The binding site on this DUF2524 family protein from Bacillaceae poses a problem of mixed chemistry. It is a mostly helical surface on which phenylalanine, methionine and leucine lie among glutamines and acidic side chains. A binder has to cover the greasy parts while leaving the polar groups either a partner or access to water.

The target sequence was: MATRESVDHCLEQCQQAIDFAAAQYEESARQEHNNAGDFNEAQLMLENAYNELDKLLLSANEQQREMLHRKRFQIQQLQNQMILGIRYQ

The starting binder was a nanobody (VHH): EVQLVESGGGLVQPGGSLTLSCAASGFTVSGAIMAWYRQAPGKKRELVAYILTGGDTVYMKSVKGRFTISRDNAKNSVYLQMNSLRAEDTAVYYCAAFILRTKRLYWGQGTLVTVSS

Structure prediction before any mutation:
């Protein structure tokens, strides 16, 4: 059973990773050229966050699972945006 | 004013060790994601490691097990311990901060690490 404190910590850390990856992705887009290295590193940041969410989902109760799934969806949306090359403007 | 000042770079033999330091001012390191990047001659700047505000660390595959990022909130500083250095680790190393309050990424001026016999 995941504790409330461990779930809250994970959600906060995941939000930091999302914000950091988005900032890195936007910085690469501003430079207007090959950003494959920056894109790959942003994907690594997001993948690490995704994996931590998955670990907690194994022991989460139903309310905790809803919060974790919502955060996971946010990660997936950003990953998809980066894969499709959609720039935030 | 946000400032990041790196130090500790130098010449080291393969297999050797160095510790890089990053002194921060204008913000508290506990309110930021702190990161080390490096740029080898003729290559793009690449992320090496970062530490989240809660203390969790992440390393790129090429340095995992050899490098350790750490933070000292009392000294408002971040460190990169580099062990088992290789020629491919030769680069200018940059301290970076993603400050959560401003959501902006800030950079230091870099410190040169040369791994050569």
């Amino acid at each position: 059973m995941a504790t409330r404190e461990s779930v809250d910590h994970c959600l906060e850390q995941c939000q930091q990773a999302i914000d950091f990856a988005a900032a890195q992705y936007e910085e690469s887009a501003r430079q207007e050229h090959n950003n494959a290295g920056d894109f790959n590193e942003a994907q690594l940041m997001l993948e690490n966050a995704y994996n931590e969410l998955d670990k907690l989902l194994l022991s989460a109760n139903e309310q905790q699972r809803e919060m974790l799934h919502r955060k996971r969806f946010q990660i997936q949306q950003l990953q998809n945006q980066m894969i499709l090359g959609i720039r935030y403007q | 004013e946000v400032q990041l000042v790196e130090s500790g770079g130098g010449l080291v033999q393969p297999g050797g060790s160095l510790t890089l330091s990053c002194a921060a001012s204008g913000f508290t390191v506990s309110g930021a994601i702190m990161a080390w990047y490096r740029q080898a001659p003729g290559k793009k700047r690449e992320l090496v490691a970062y530490i989240l505000t809660g203390g969790d660390t992440v390393y790129m595959k090429s340095v995992k097990g050899r490098f350790t990022i750490s933070r000292d909130n009392a000294k408002n500083s971040v460190y990169l311990q580099m062990n088992s250095l290789r020629a491919e680790d030769t680069a200018v190393y940059y301290c970076a901060a993603f400050i959560l309050r401003t959501k902006r990424l800030y950079w230091g001026q870099g410190t040169l690490v040369t791994v050569s016999s």

Residues are numbered sequentially along each chain, not by an antibody scheme. The structures and the changes in binding were all computed, with nothing measured at the bench.

In the starting model, binder I33, Y50 and F98 gathered around target F20, while CDR2 reached target Q13 and Q16. The nanobody framework also took part, with Y37 hydrogen bonding to target Q24 and the L47 backbone to target E41.

The first candidate carried D56->S in CDR2, and its predicted affinity was lower. The aspartate had hydrogen bonded to target Q13. A shorter serine might not reach that partner, but the model could not place the variant reliably enough to tell. The starting design remained the current lead.

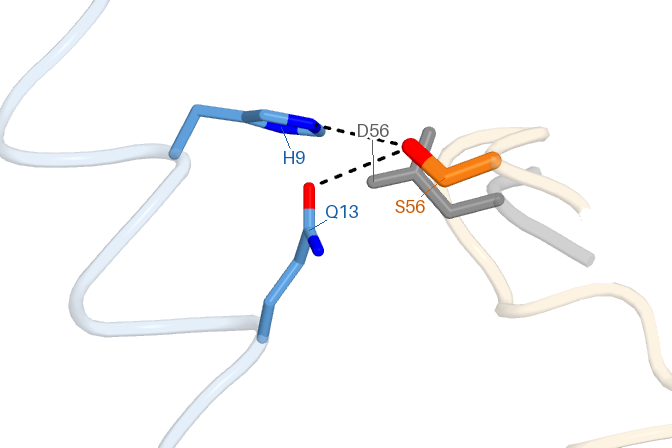
D56->S is shown near target H9 and Q13, with the old side chain in gray, the new one in orange and target residues in blue. Throughout, dashed lines are the polar contacts of just the one model drawn; the discussion ignores those that don't recur across predictions.

Pairing L52->N in CDR2 with L100->H in CDR3 made the nanobody less likely to bind, by the model. The leucines had rested against target Q13 and Q16, respectively. Glutamine offers methylene groups as well as an amide, and polar replacements may have covered these less well. With no dependable pose and two changes at once, neither could be singled out, and both were dropped.

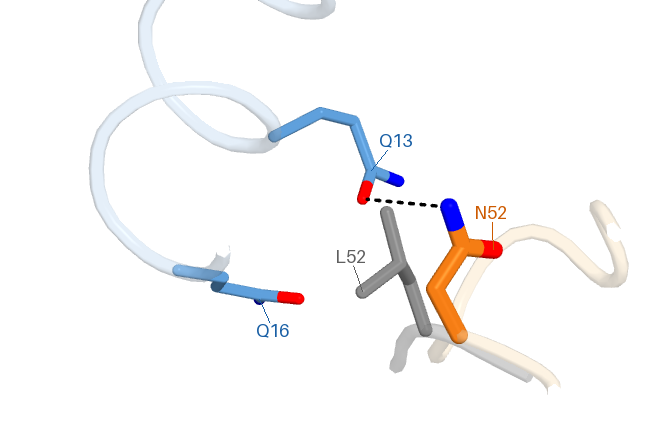
The L52->N mutation is shown with target Q13 and Q16.

L52->F, made alone, was expected to enhance affinity. Where leucine had touched only target Q13, the phenylalanine lay against both Q13 and Q16. These glutamines are about one helical turn apart, and a broad, flat ring plausibly spanned them better. This candidate became the current lead.

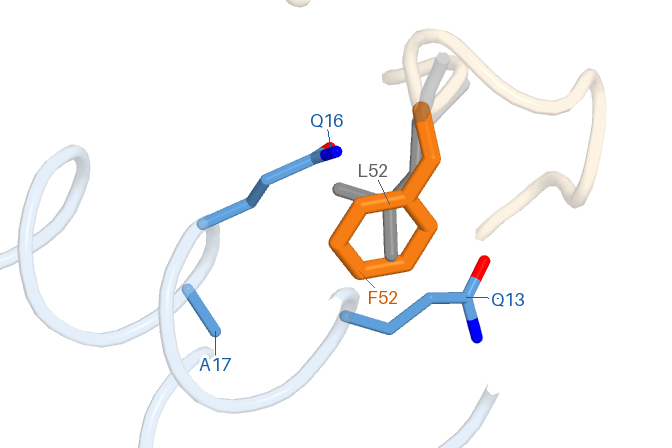
L52->F appears beside target Q13, Q16 and A17.

With F98->R and L100->Y together in CDR3, predicted affinity was far lower. Binder F98 had covered target D19, F20 and A23, and L100 had met target Q16. Arginine could in principle pair with D19, but no credible complex emerged. Charge beside the target's phenyl ring, extra bulk at position 100, or both may have been responsible, and the lead was unchanged.

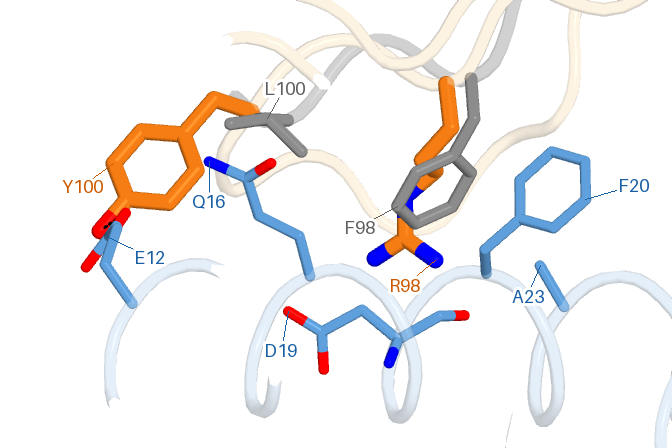
F98->R and L100->Y are drawn with target E12, Q16, D19, F20 and A23.

The CDR2 mutation V58->N left predicted affinity about where it was. Valine's packing against target N48 gave way to a hydrogen bond with the same residue, and binder K103 gained a salt bridge to target D19. The polar gains may have just repaid the lost packing and the cost of shedding water. Valine was retained.

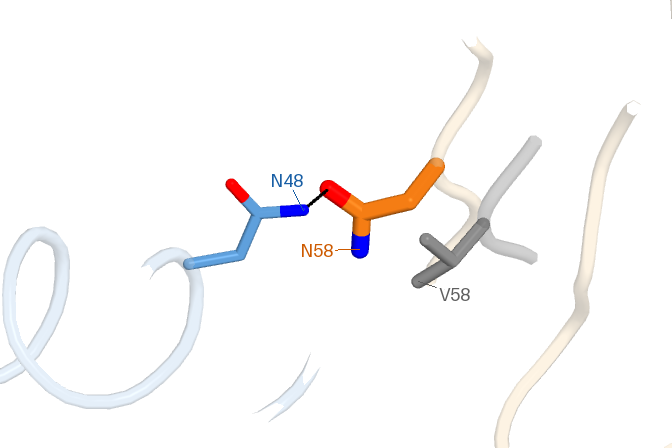
V58->N is shown opposite target N48.

A candidate combining F52->S and D56->M was much less likely to bind, according to the model. In the current lead, F52 lay across target Q13 and Q16, while D56 hydrogen bonded to target H9 and Q13 and also leaned on Q13. The variant's placement was uncertain, but serine lacks the ring's surface and methionine is a poor hydrogen bonding partner, so CDR2 may have lost both kinds of hold. Neither mutation was kept.

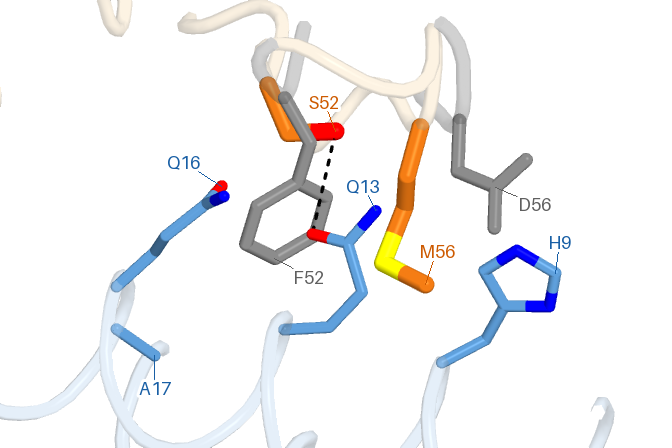
F52->S and D56->M appear with target H9, Q13, Q16 and A17.

Y50->K, also in CDR2, was expected to reduce affinity sharply. The tyrosine had sat against target F20 and M45, a distinctly hydrophobic part of the site. The model found no convincing arrangement for the variant. I would infer that a flexible, charged side chain was a poor substitute for a ring there, and the lead kept its tyrosine.

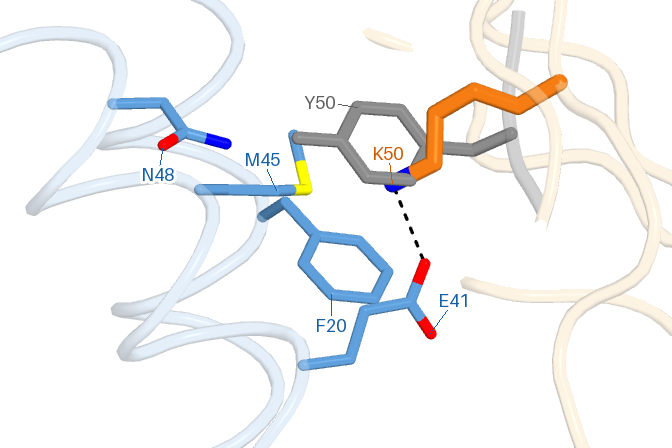
Y50->K is shown among target F20, E41, M45 and N48.

For F98->M in CDR3, predicted affinity was higher. Methionine kept the contacts with target D19 and F20 and gave up the one with A23, while binder K103 came to rest against D19. A flexible side chain that was still nonpolar may have fitted more easily and let the loop settle. M98 joined F52 in the current lead.

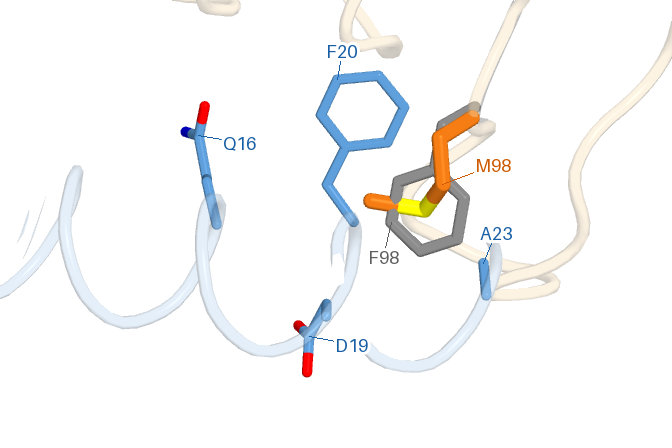
F98->M is drawn with target Q16, D19, F20 and A23.

Introducing I33->D in CDR1 along with D56->H gave a far lower predicted affinity. The isoleucine had contacted target Q16 and F20, and the aspartate at 56 had bonded to target H9 and Q13. Burying a carboxylate against F20 would probably be costly, although the pose was unreliable and the histidine's share could not be separated. The pair was set aside.

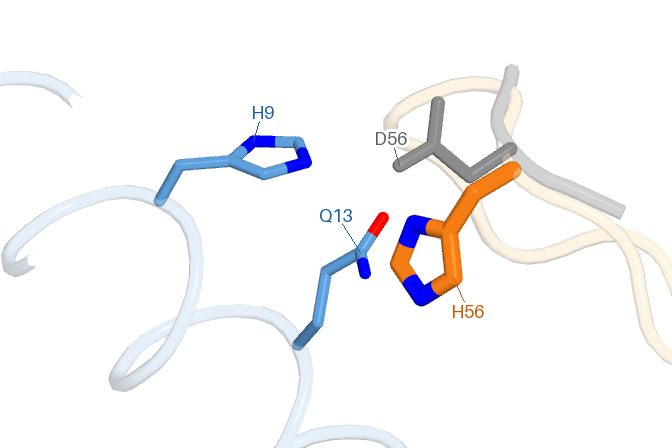
D56->H is shown near target H9 and Q13, with the variant laid onto the earlier design's pose.

The double mutation I33->V and L100->V made binding more likely in the model. Each side chain lost a carbon yet kept its partners, target Q16 and F20 for V33 and target Q16 for V100. Around them the interface shifted, as binder A35 and Y37 gained contact with F20 and Y50 lost it. Y37 also stopped packing against target Q24, and binder K44 exchanged a salt bridge to target D38 for contact with target G37. The smaller side chains may have let the nanobody seat differently around F20, and both entered the current lead.

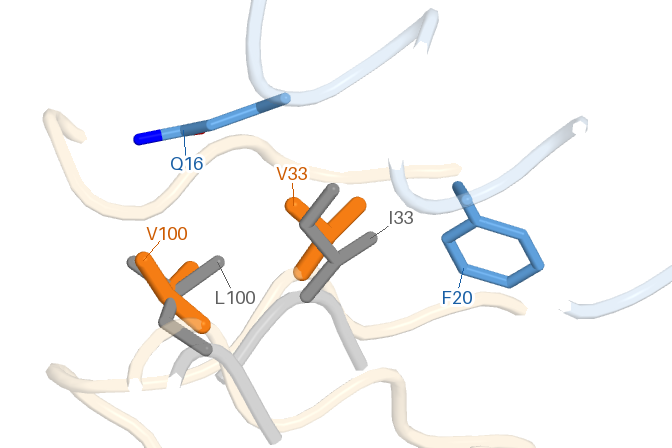
I33->V and L100->V appear beside target Q16 and F20.

T53->D in CDR2 made little difference to predicted affinity. Like threonine, aspartate lay against target Q16 and hydrogen bonded to it, with the backbone bond preserved, but it also brought a negative charge near target E12. Elsewhere, binder Y50 gained a hydrogen bond to target N48, and binder L47 traded packing on target E41 for L44. These effects may have cancelled, and threonine stayed.

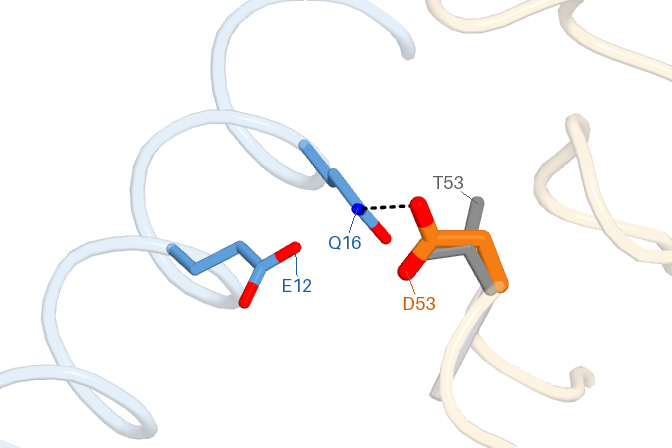
T53->D is shown with target E12 and Q16.

The candidate bearing V58->S had a lower predicted affinity and was not adopted. Serine replaced valine's packing on target N48 with a hydrogen bond, and binder Y50 also bonded to N48, while binder M60 lost touch with target L44. Since asparagine had been tolerated in an earlier lead, polarity alone seemed an unlikely cause. Serine may simply have filled too little space.

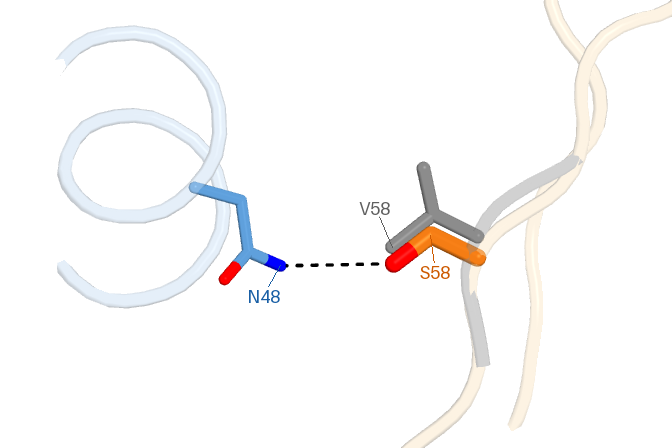
V58->S is drawn next to target N48.

F52->L, which restored the starting residue, was expected to reduce affinity greatly. Leucine still reached target Q13 and Q16, so the local contacts did not explain the size of the drop. Farther away, binder E46 approached the like-charged target E41, binder K44 left target G37 and binder L105 left target Q24, while binder Y37 and Y50 regained their earlier packing. The ring may have helped set the angle of the whole nanobody, and it stayed in the lead.

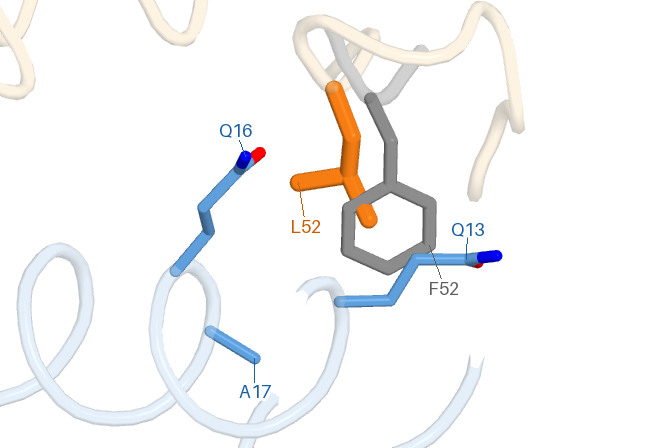
F52->L appears with target Q13, Q16 and A17.

Reverting CDR1 with V33->I left the binder less likely to bind, by the model. Isoleucine touched target Q16 and F20 just as valine had, but binder K44 lost its contact with target G37. This comparison isolated a benefit of V33, perhaps through a closer fit, though it did not establish what V100 contributed. The current lead kept both valines.

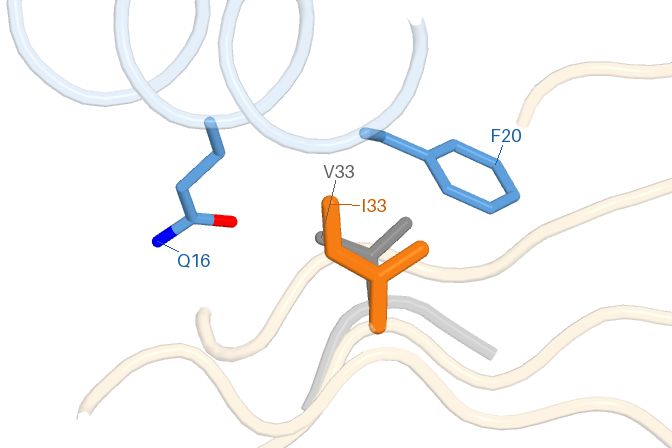
V33->I is shown against target Q16 and F20.

With D56->G, predicted affinity was essentially unchanged. Glycine gave up the hydrogen bonds to target H9 and Q13 and only grazed Q13, so those bonds appeared dispensable in this lead. The earlier penalty for serine may therefore have depended on the starting background, or on something other than a lost bond. Aspartate remained in place.

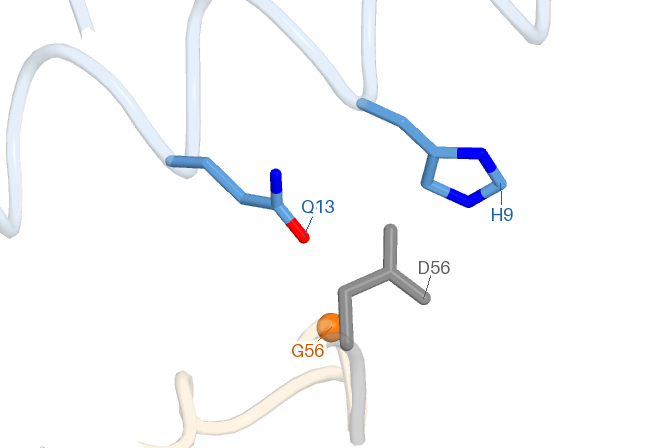
D56->G is drawn near target H9 and Q13.

D56->N was expected neither to enhance nor to reduce affinity. The amide preserved the hydrogen bonds to target H9 and Q13 and added packing against Q13, while binder Y37 packed against target Q24 again. A negative charge seemed unnecessary here, but removing it brought no clear gain, and the lead stood.

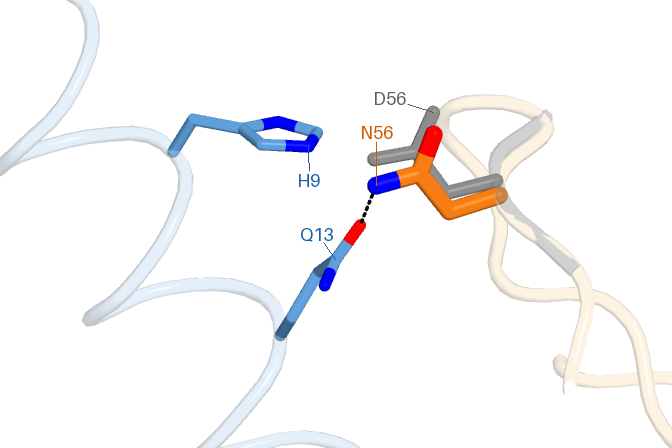
D56->N appears alongside target H9 and Q13.

After Y50->R, predicted affinity was much lower. Tyrosine had contacted target M45 in the current lead, and arginine reached both M45 and F20. Its neighbours fared worse, however, with binder A35, L47 and V58 losing their packing on target F20, M45 and N48, respectively. As with lysine, a long cation seemed to suit this hydrophobic patch poorly, and the mutation was discarded.

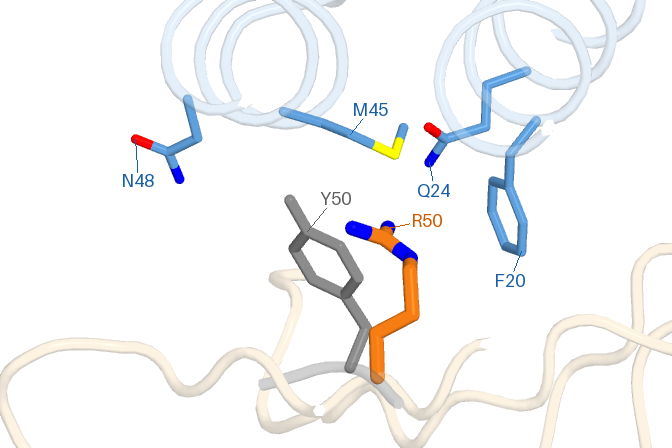
Y50->R is shown among target F20, Q24, M45 and N48.

Combining V58->Y in CDR2 with L105->W in CDR3 made modelled binding far less likely. Tyrosine only brushed target Q13 and N48, whereas valine had packed against N48. Tryptophan kept leucine's contacts with target F20, A23 and Q24. Among other shifts, binder Y37 moved its packing from F20 to Q24, and binder W107 lost its hydrogen bond to target E27. The added bulk may have unseated the interface, but neither mutation was tested alone, and neither was carried forward.

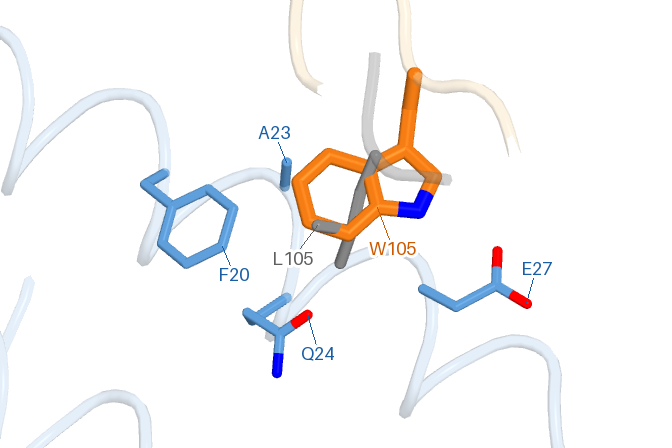
L105->W is drawn with target F20, A23, Q24 and E27.

The best design overall carried I33->V, L52->F, F98->M and L100->V. Its predicted affinity was far higher than that of the start, although the model was only moderately confident in its interface.

Its sequence was: EVQLVESGGGLVQPGGSLTLSCAASGFTVSGAVMAWYRQAPGKKRELVAYIFTGGDTVYMKSVKGRFTISRDNAKNSVYLQMNSLRAEDTAVYYCAAMIVRTKRLYWGQGTLVTVSS

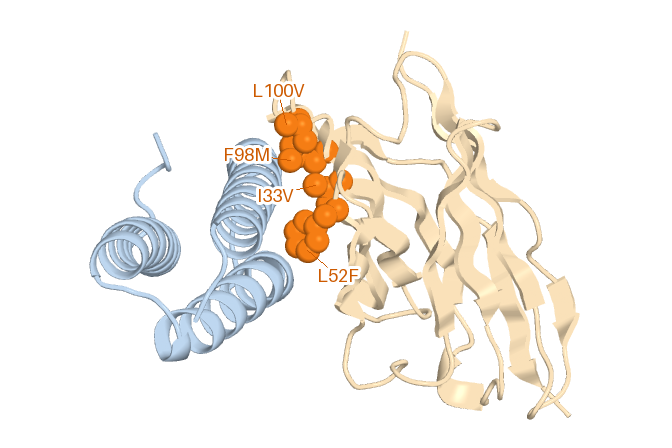
The whole final complex is shown with the target in pale blue, the binder in pale orange and the side chains that differ from the start as orange spheres.

For this target, the predictions favored a closely fitted, uncharged surface over F20 and M45. Binder V33, A35, Y37, M98 and L105 surrounded the former, and L47 and Y50 covered the latter. Fit seemed to count for more than size, since valine was preferred to isoleucine at 33 and methionine to phenylalanine at 98. Over target Q13 and Q16, the model favored an aromatic ring at binder position 52, accompanied by hydrogen bonding from position 53 and a compact V100 whose separate effect was untested. Polar contacts completed the interface, from binder Y37, K103, W107 and the L47 backbone to target Q24, D19, E27 and E41, respectively.

There was some latitude in the binder for aspartate at 53, asparagine at 58 and, in the best design, glycine or asparagine at 56. The predictions argued most clearly against a positive charge at 50 or losing the ring at 52, and less strongly against serine at 58 or, in the starting design, at 56. With the caution owed to paired mutations, they also disfavored aspartate at 33 or arginine at 98, both beside target F20, and large aromatics at 58 and 105 together.